Client: The target is a carrier domain-containing protein from Actinomycetes, possibly one domain of a longer chain. The binder is a 93-residue minibinder, edited step by step.
Target sequence: MHTLDQTEISNRVLAVLEKRFGDAARALTADADLSDTLPGFDSLAALEYVNSVEGEFGIEVDFVGDDVRHWFSTLGRTTEYVRERVEDMTA
Starting binder: QEVSEAVSERAFRILIRLIERILRRIERAIERLQKKPGDDEEMIRLADNIQFLMDAAADILPYIRELDLSPEEWESIKKLLRKVEEYPIQLSQ

Here is the predicted structure of the unmutated complex.
Amino acid sequence: MHTLDQTEISNRVLAVLEKRFGDAARALTADADLSDTLPGFDSLAALEYVNSVEGEFGIEVDFVGDDVRHWFSTLGRTTEYVRERVEDMTA
Amino acid sequence: QEVSEAVSERAFRILIRLIERILRRIERAIERLQKKPGDDEEMIRLADNIQFLMDAAADILPYIRELDLSPEEWESIKKLLRKVEEYPIQLSQ
């Protein structure tokens, strides 16, 4: 089974953030709160981030079953969420 | 004016799709909430997700006020946003 590497996923999520937030996203650590770190990361920007991650990885985020704000609050959490969702698709 | 109109049409279509997807997600979450009382964690999670979606929808209106949308485009967007606000949120109790 060939799975996506966590580092590859993290880099692609970071690229999604860099496209919109530029230099501010470049300094993100895995545990930095996005709403505290990225200027203008309001609820609409957060939802657009969710939508962009869905598009990047071909996944659908479950607003009924998942704690969406939690999983999309940091780069690290989003990376883990994507890894689990992509693994579910390939299993 | 033609360039401005073309940009507005693209922005309008993007906004419509975004709002429609928000509505579908809210509707499904409310349907789950109305089926049975969940435990406290499930109820808080569903309420958080609905509130997140509603907050994002509310943020759209100030953004689109700076776009040069036609009155017809404005009415279409307002009708969709009103649907978001009309979903009953019986979550606080």
What does the site look like?

Consultant: Carrier domains typically hold their cargo on a flexible arm attached to a conserved serine. The site here combines helix residues S43, L44, A46, L47, N51, E54, V68 and R69 with loop residues D42, F63, V64, D66 and D67. So it has a greasy centre (L44, L47, F63, V64, V68) with mostly acidic charges around it, and R69 as a basic exception. The binder covers it with helices 1 and 2. Everything here is computed: the binding calls come from scoring interfaces in predicted structures, not from measurements. Each trial edits the template, meaning the best design so far, and an edit is kept only if the result is predicted to bind better.

Client: Trial 1 is L to I at position 46 and I to L at position 60, both in helix 2. Should I prioritize this pair when choosing which binders to make?

Consultant: In the template, L46 rests against the target's V64 and I60 against its L44. There is no particular reason to prioritize the pair; predicted binding is about the same, and the template stays. I46 still meets V64 and L60 still meets L44. Each swap trades one greasy side chain for another of equal size, which probably explains the small effect.

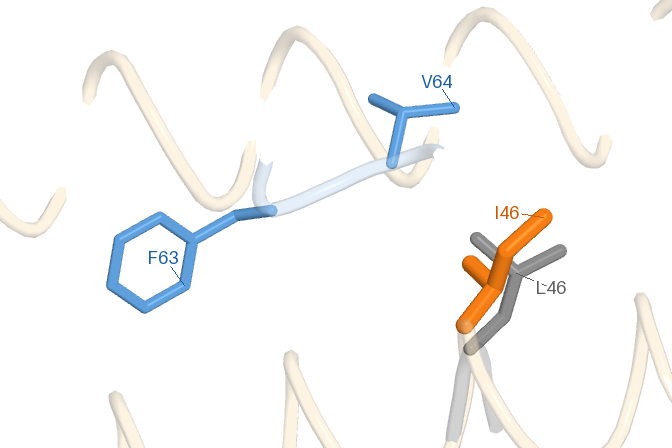
L46I beside the target's F63 and V64, with the old side chain in gray, the new one in orange and the target's residues in blue. These views use one predicted model apiece and draw its polar contacts as dashes; the text goes by what most predictions agree on, which may be fewer bonds.

Client: Trial 2 is R to V at position 21 in helix 1, with L to I at 46 and I to V at 60. What does it do to binding?

Consultant: R21 forms a salt bridge with the target's E54, while L46 and I60 cover V64 and L44. The set weakens predicted binding, so the template is unchanged. I46 and V60 keep their contacts, but V21 only grazes the target's N51. The likely reason is the lost charge pairing with E54, though V60 is also new and can't be ruled out.

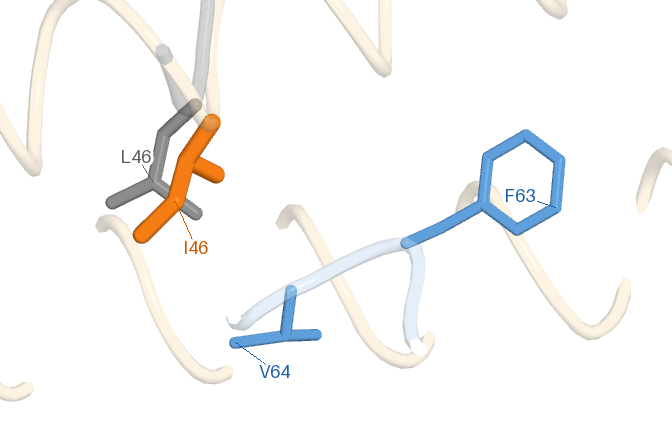
L46I, as part of the second trial, beside the target's F63 and V64.

Client: Trial 3 is R to S at position 25 in helix 1 and D to Y at position 59 in helix 2. What is the impact on binding strength?

Consultant: R25 is a busy residue: it hydrogen-bonds to the target's N51, pairs with E54 and lies over F63. D59 hydrogen-bonds to the backbone of S43 and L44 and touches L44, despite sitting near the like-charged D42. Predicted binding strength decreases by a large margin, and the template stays. The model no longer places the binder reliably, so there are no new contacts to read. Serine is short and uncharged and can't replace the pairing with E54, which may contribute, but the two edits can't be separated.

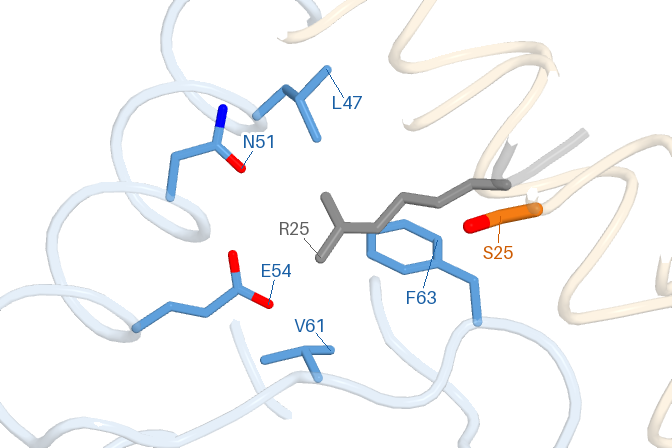
R25S, laid onto the earlier design's pose, near the target's L47, N51, E54, V61 and F63.

Client: Trial 4 is R to L at position 25, A to R at 56 and D to N at 59. Does it render the binder less effective at binding the target?

Consultant: R25 and D59 have the roles just described, and A56, in helix 2, sits snugly against the target's S43 and L47. Yes, much less effective by prediction; the template holds. Again the binder has no dependable placement. L25 gives up the positive charge facing E54, and R56 puts a long charged chain where a tiny one sat. Either could be to blame, and N59 isn't cleared.

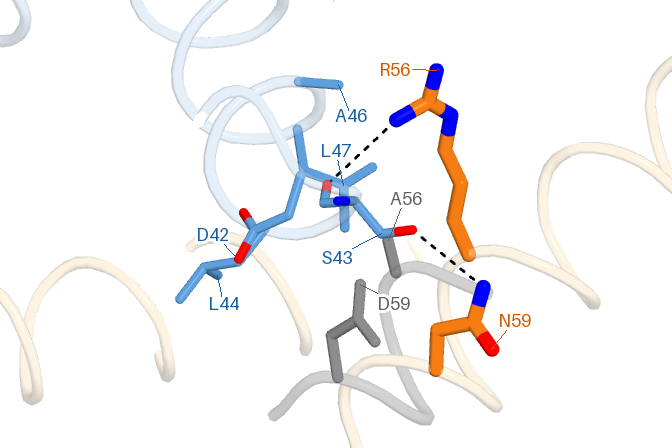
A56R and D59N near the target's D42, S43, L44, A46 and L47.

Client: Trial 5 is F to Y at position 52 and A to M at position 56, both in helix 2. Is it likely to be harmful to binding?

Consultant: F52 is the broadest greasy contact, reaching the target's S43, A46, L47, F63, V68 and R69. A56 is its small neighbour against S43 and L47. Yes, likely harmful, and severely so in the predictions; the template stays. No trustworthy interface remains to inspect. One inference is crowding, since Y adds a hydroxyl and M is far larger than A, but the pair doesn't say which matters more.

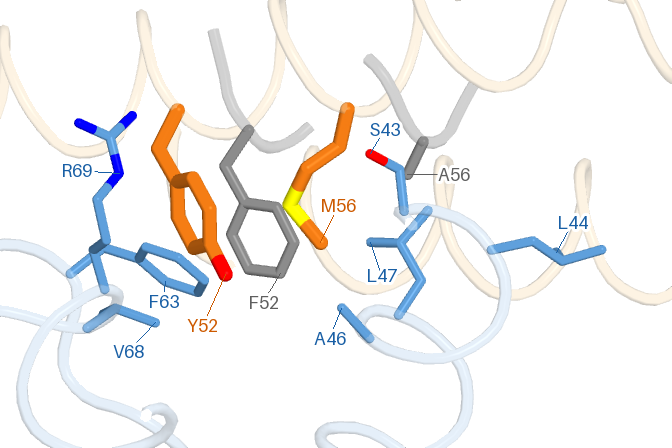
F52Y and A56M near the target's S43, L44, A46, L47, F63, V68 and R69.

Client: Trial 6 is I to H at position 14 and L to Y at position 15, both in helix 1. Should I prioritize it?

Consultant: Neither I14 nor L15 has a steady contact with the target. Yes, prioritize it; predicted binding rises, and both edits join the template. H14 now hydrogen-bonds to the target's E48, and Y15 comes lightly against the same residue. A polar side chain that can bond to an acid plausibly suits this spot better than a greasy one, though the two edits arrive together.

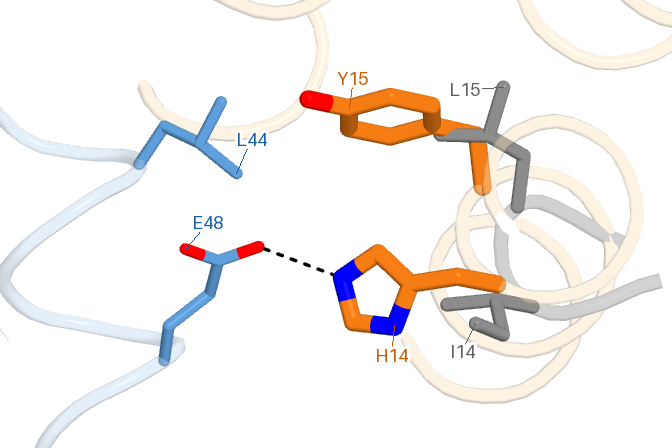
I14H and L15Y near the target's L44 and E48.

Client: Trial 7 is A to L at position 29 in helix 1 and I to A at position 60 in helix 2. What does it do to binding?

Consultant: A29 makes only slight contact with the target's V64, and I60 covers L44. The pair strengthens predicted binding, and both edits are carried forward. L29 now lies against F63 and V64, while the smaller A60 still meets L44. Elsewhere, R45 gains a hydrogen bond to the backbone of V64, and D48 is no longer close to the like-charged D67. The added greasy surface at 29 is the likeliest help, but A60 may share in it.

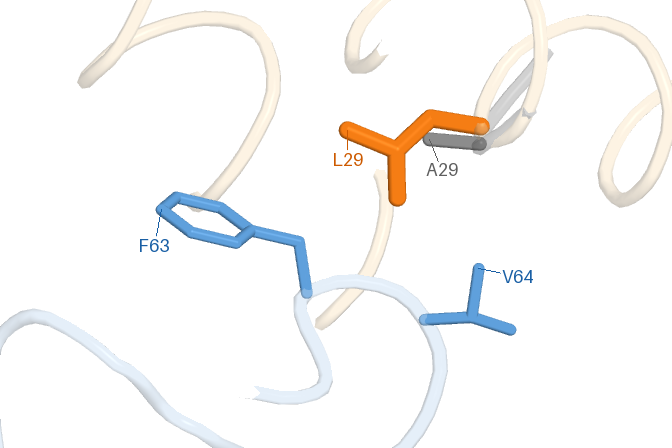
A29L beside the target's F63 and V64.

Client: Trial 8 is D to E at position 59 in helix 2 and S to L at position 76 in helix 3. What is the impact on binding strength?

Consultant: D59 hydrogen-bonds to the backbone of the target's S43 and L44 and touches D42 and L44; S76 has no steady contact. Predicted binding strength is essentially unaffected, so the template stays. E59 keeps the backbone bonds and now touches D42 and S43, L76 still meets nothing, and L29 loses its contact with F63. E carries the same charge and the same acid group as D, which probably accounts for the tolerance.

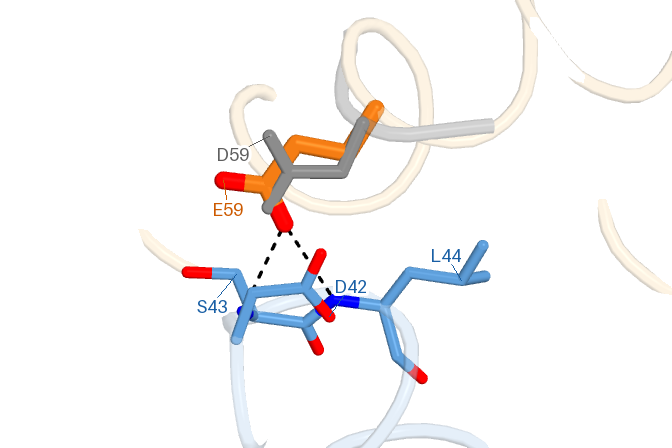
D59E near the target's D42, S43 and L44.

Client: Trial 9 is R to H at position 21 in helix 1 and R to W at position 45, at the start of helix 2. Does it render the binder less effective?

Consultant: R21 hydrogen-bonds to the target's N51 and pairs with E54. R45 hydrogen-bonds to the backbone of V64 and G65 and lies along G65, D66 and D67. Yes, less effective by prediction, and the template stays. H21 only brushes N51 and E54. W45 still covers G65, D66 and D67 but loses the backbone bonds, and D48 is again near D67. Both edits remove a dependable positive charge beside target acids, a plausible shared cause.

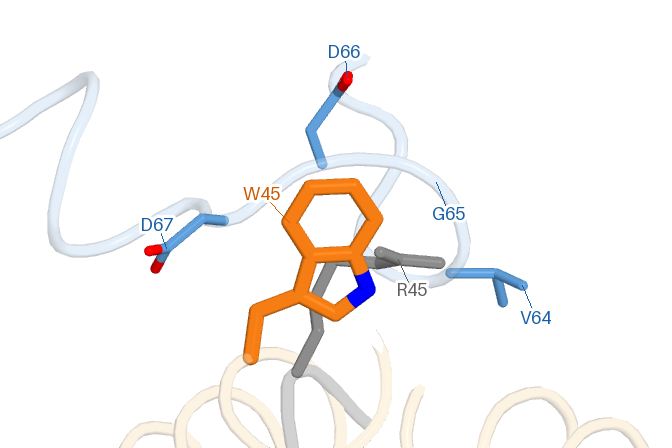
R45W near the target's V64, G65, D66 and D67.

Client: Trial 10 is N to D at position 49 and L to V at position 53, both in helix 2. Is it likely to be harmful?

Consultant: N49 hydrogen-bonds to the backbone of the target's F63, D66 and V68 and rests on F63 and V68. L53 fills space against L47 and F63. Yes, likely harmful, with a large predicted loss; the template stays. The placement becomes unreliable. D49 brings a negative charge close to the target's D66, a reasonable suspect, but V53 is also a smaller greasy residue, so the blame is shared.

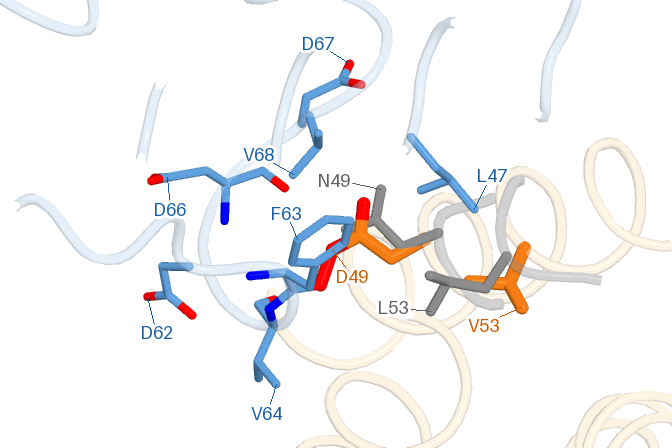
N49D and L53V near the target's L47, D62, F63, V64, D66, D67 and V68.

Client: Trial 11 is H to L at position 14, N to D at 49 and A to L at 56. Should I prioritize it?

Consultant: H14 bonds to the target's E48, N49 to the loop backbone, and A56 sits against S43 and L47. No, deprioritize it; predicted binding falls sharply, and the template stays. No stable docking emerges. The charge at D49 and the bulk at L56 are both candidates, and nothing here separates them from L14.

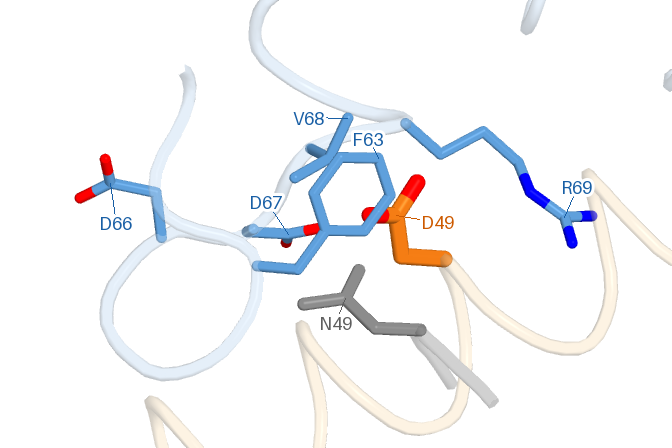
N49D, laid onto the earlier design's pose, near the target's F63, D66, D67, V68 and R69.

Client: Trial 12 is L to Y at position 29 and A to L at position 60. What does it do to binding?

Consultant: L29 covers the target's F63 and V64, and A60 touches L44. The pair weakens predicted binding greatly, and the template stays. Y29 keeps V64 but loses F63, while L60 still meets L44. Y15 now rests on L44 and E48, and L18 on E48, but R25 loses its bond to N51, R32 its contact with V64, and R45 its bond to the V64 backbone. The two larger side chains may push the binder out of its earlier position.

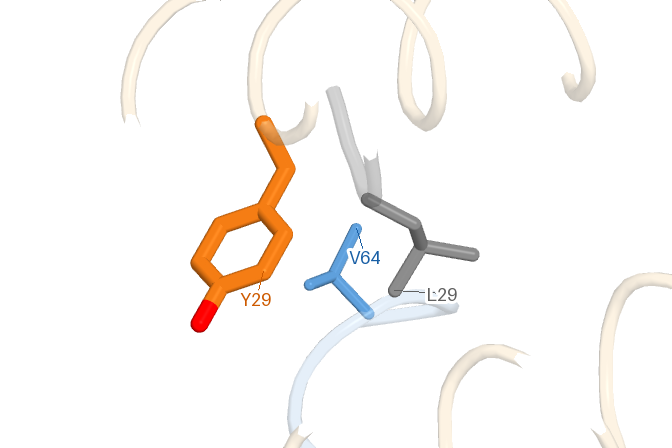
L29Y beside the target's V64, with the old binder laid onto the new pose.

Client: Trial 13 is Y to K at position 63 in helix 2, with P to K at 88 and I to G at 89 in helix 3. What is the impact on binding strength?

Consultant: Y63 lies against the target's L44; P88 and I89 have no steady contact. Predicted binding strength increases, and all three edits enter the template. K63 still lies against L44, and positions 88 and 89 still touch nothing. The listed contacts therefore don't explain the gain. A positive charge near this acidic surface may help, but that is a guess.

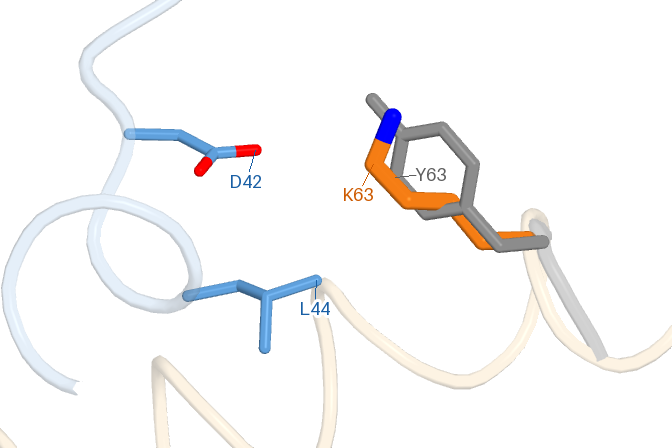
Y63K near the target's D42 and L44.

Client: Trial 14 is R to F at position 21, R to T at 45 and F to V at 52. Does it render the binder less effective?

Consultant: R21 serves N51 and E54, R45 the acidic loop, and F52 the greasy centre. Yes, less effective by prediction; the template stays. F21 lies on the target's L47, E54 and F63, T45 makes only faint loop contacts, and V52 keeps just R69. R25 also loses its bond to N51, D55 its salt bridge with R69, and A56 its contact with S43, while L18 gains E48. V is much smaller than F, which fits the thinner centre, but three edits share the result.

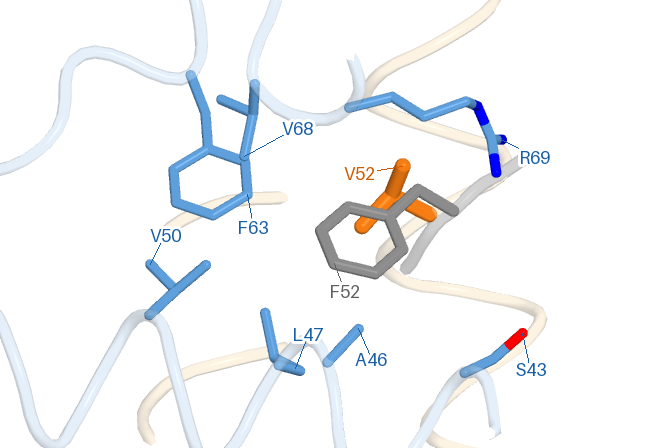
F52V near the target's S43, A46, L47, V50, F63, V68 and R69.

Client: Trial 15 is R to F at position 25 and K to L at position 63. Is it likely to be harmful?

Consultant: R25 bonds to the target's N51, pairs with E54 and covers F63; K63 lies on L44. Yes, likely harmful, with a large predicted drop, and the template stays. F25 retains only F63, L63 hardly reaches L44, and D59 also loses L44. An aromatic ring can cover F63 but can't pair with E54, a likely part of the loss.

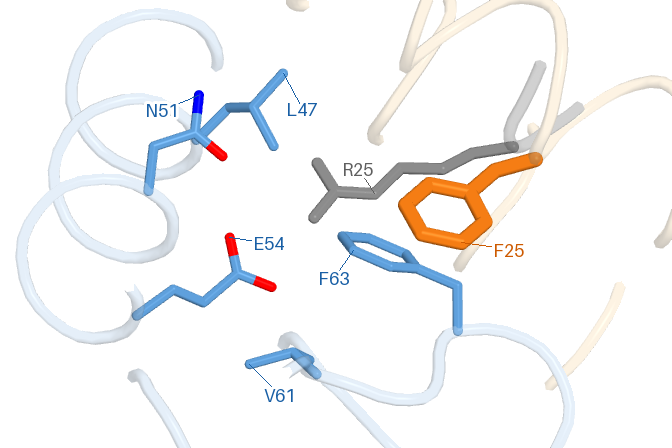
R25F near the target's L47, N51, E54, V61 and F63.

Client: Trial 16 is H to N at position 14, R to K at 21 and D to E at 59. Should I prioritize it?

Consultant: H14 bonds to the target's E48, R21 to N51 and E54, and D59 to the backbone of S43 and L44. There is no particular reason to; predicted binding is about the same, and the template stays. N14 has no steady contact and K21 loses N51, but K21 keeps the salt bridge with E54 and E59 keeps the backbone bonds. Retained charge at 21 and 59 probably explains the tolerance.

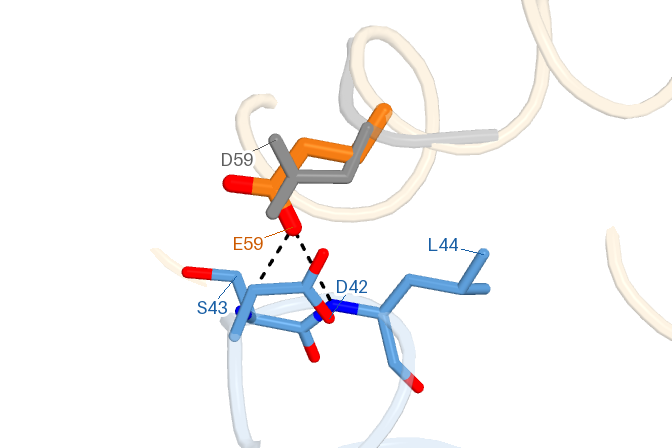
D59E, alongside H14N and R21K, near the target's D42, S43 and L44.

Client: Which design is the best overall, and what does this target want from a binder?

Consultant: The best is the template set by trial 13: the start plus I14H, L15Y, A29L, I60A, Y63K, P88K and I89G. It is predicted to bind far better than the start.
Final binder: QEVSEAVSERAFRHYIRLIERILRRIERLIERLQKKPGDDEEMIRLADNIQFLMDAAADALPKIRELDLSPEEWESIKKLLRKVEEYKGQLSQ

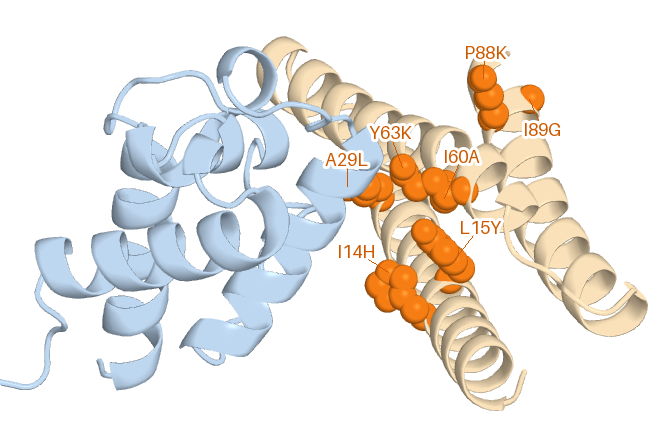
The whole final complex, with the target in pale blue, the binder in pale orange and the side chains that differ from the start as orange spheres.

Client: And the lessons?

Consultant: The predictions favor a greasy core framed by well-placed charges. At 52, keep F against the target's L47, F63 and V68; Y and V both appear in losing sets. Keep A at 56, since R, M and L all appear in sets with steep predicted losses. L at 29 suits F63 and V64, and L at 53 looks worth keeping. Position 46 accepts L or I.

Positive charge is favored opposite E54: R at 25, where S, L and F all accompany large predicted losses, and R or K at 21, where V, H and F accompany a predicted drop in binding. R at 45 suits the acidic loop better than W or T appear to. At 49, keep the neutral, polar N and avoid D. At 59, D or E works, while Y and N appear only in losing sets.

Some points stay open. H14 arrives with a predicted gain, yet N is tolerated there. A60 and K63 also arrive in winning groups, so their own shares are unknown. Most losses come from combined edits too, so these are leanings rather than rules, and whether any of these designs really binds remains untested.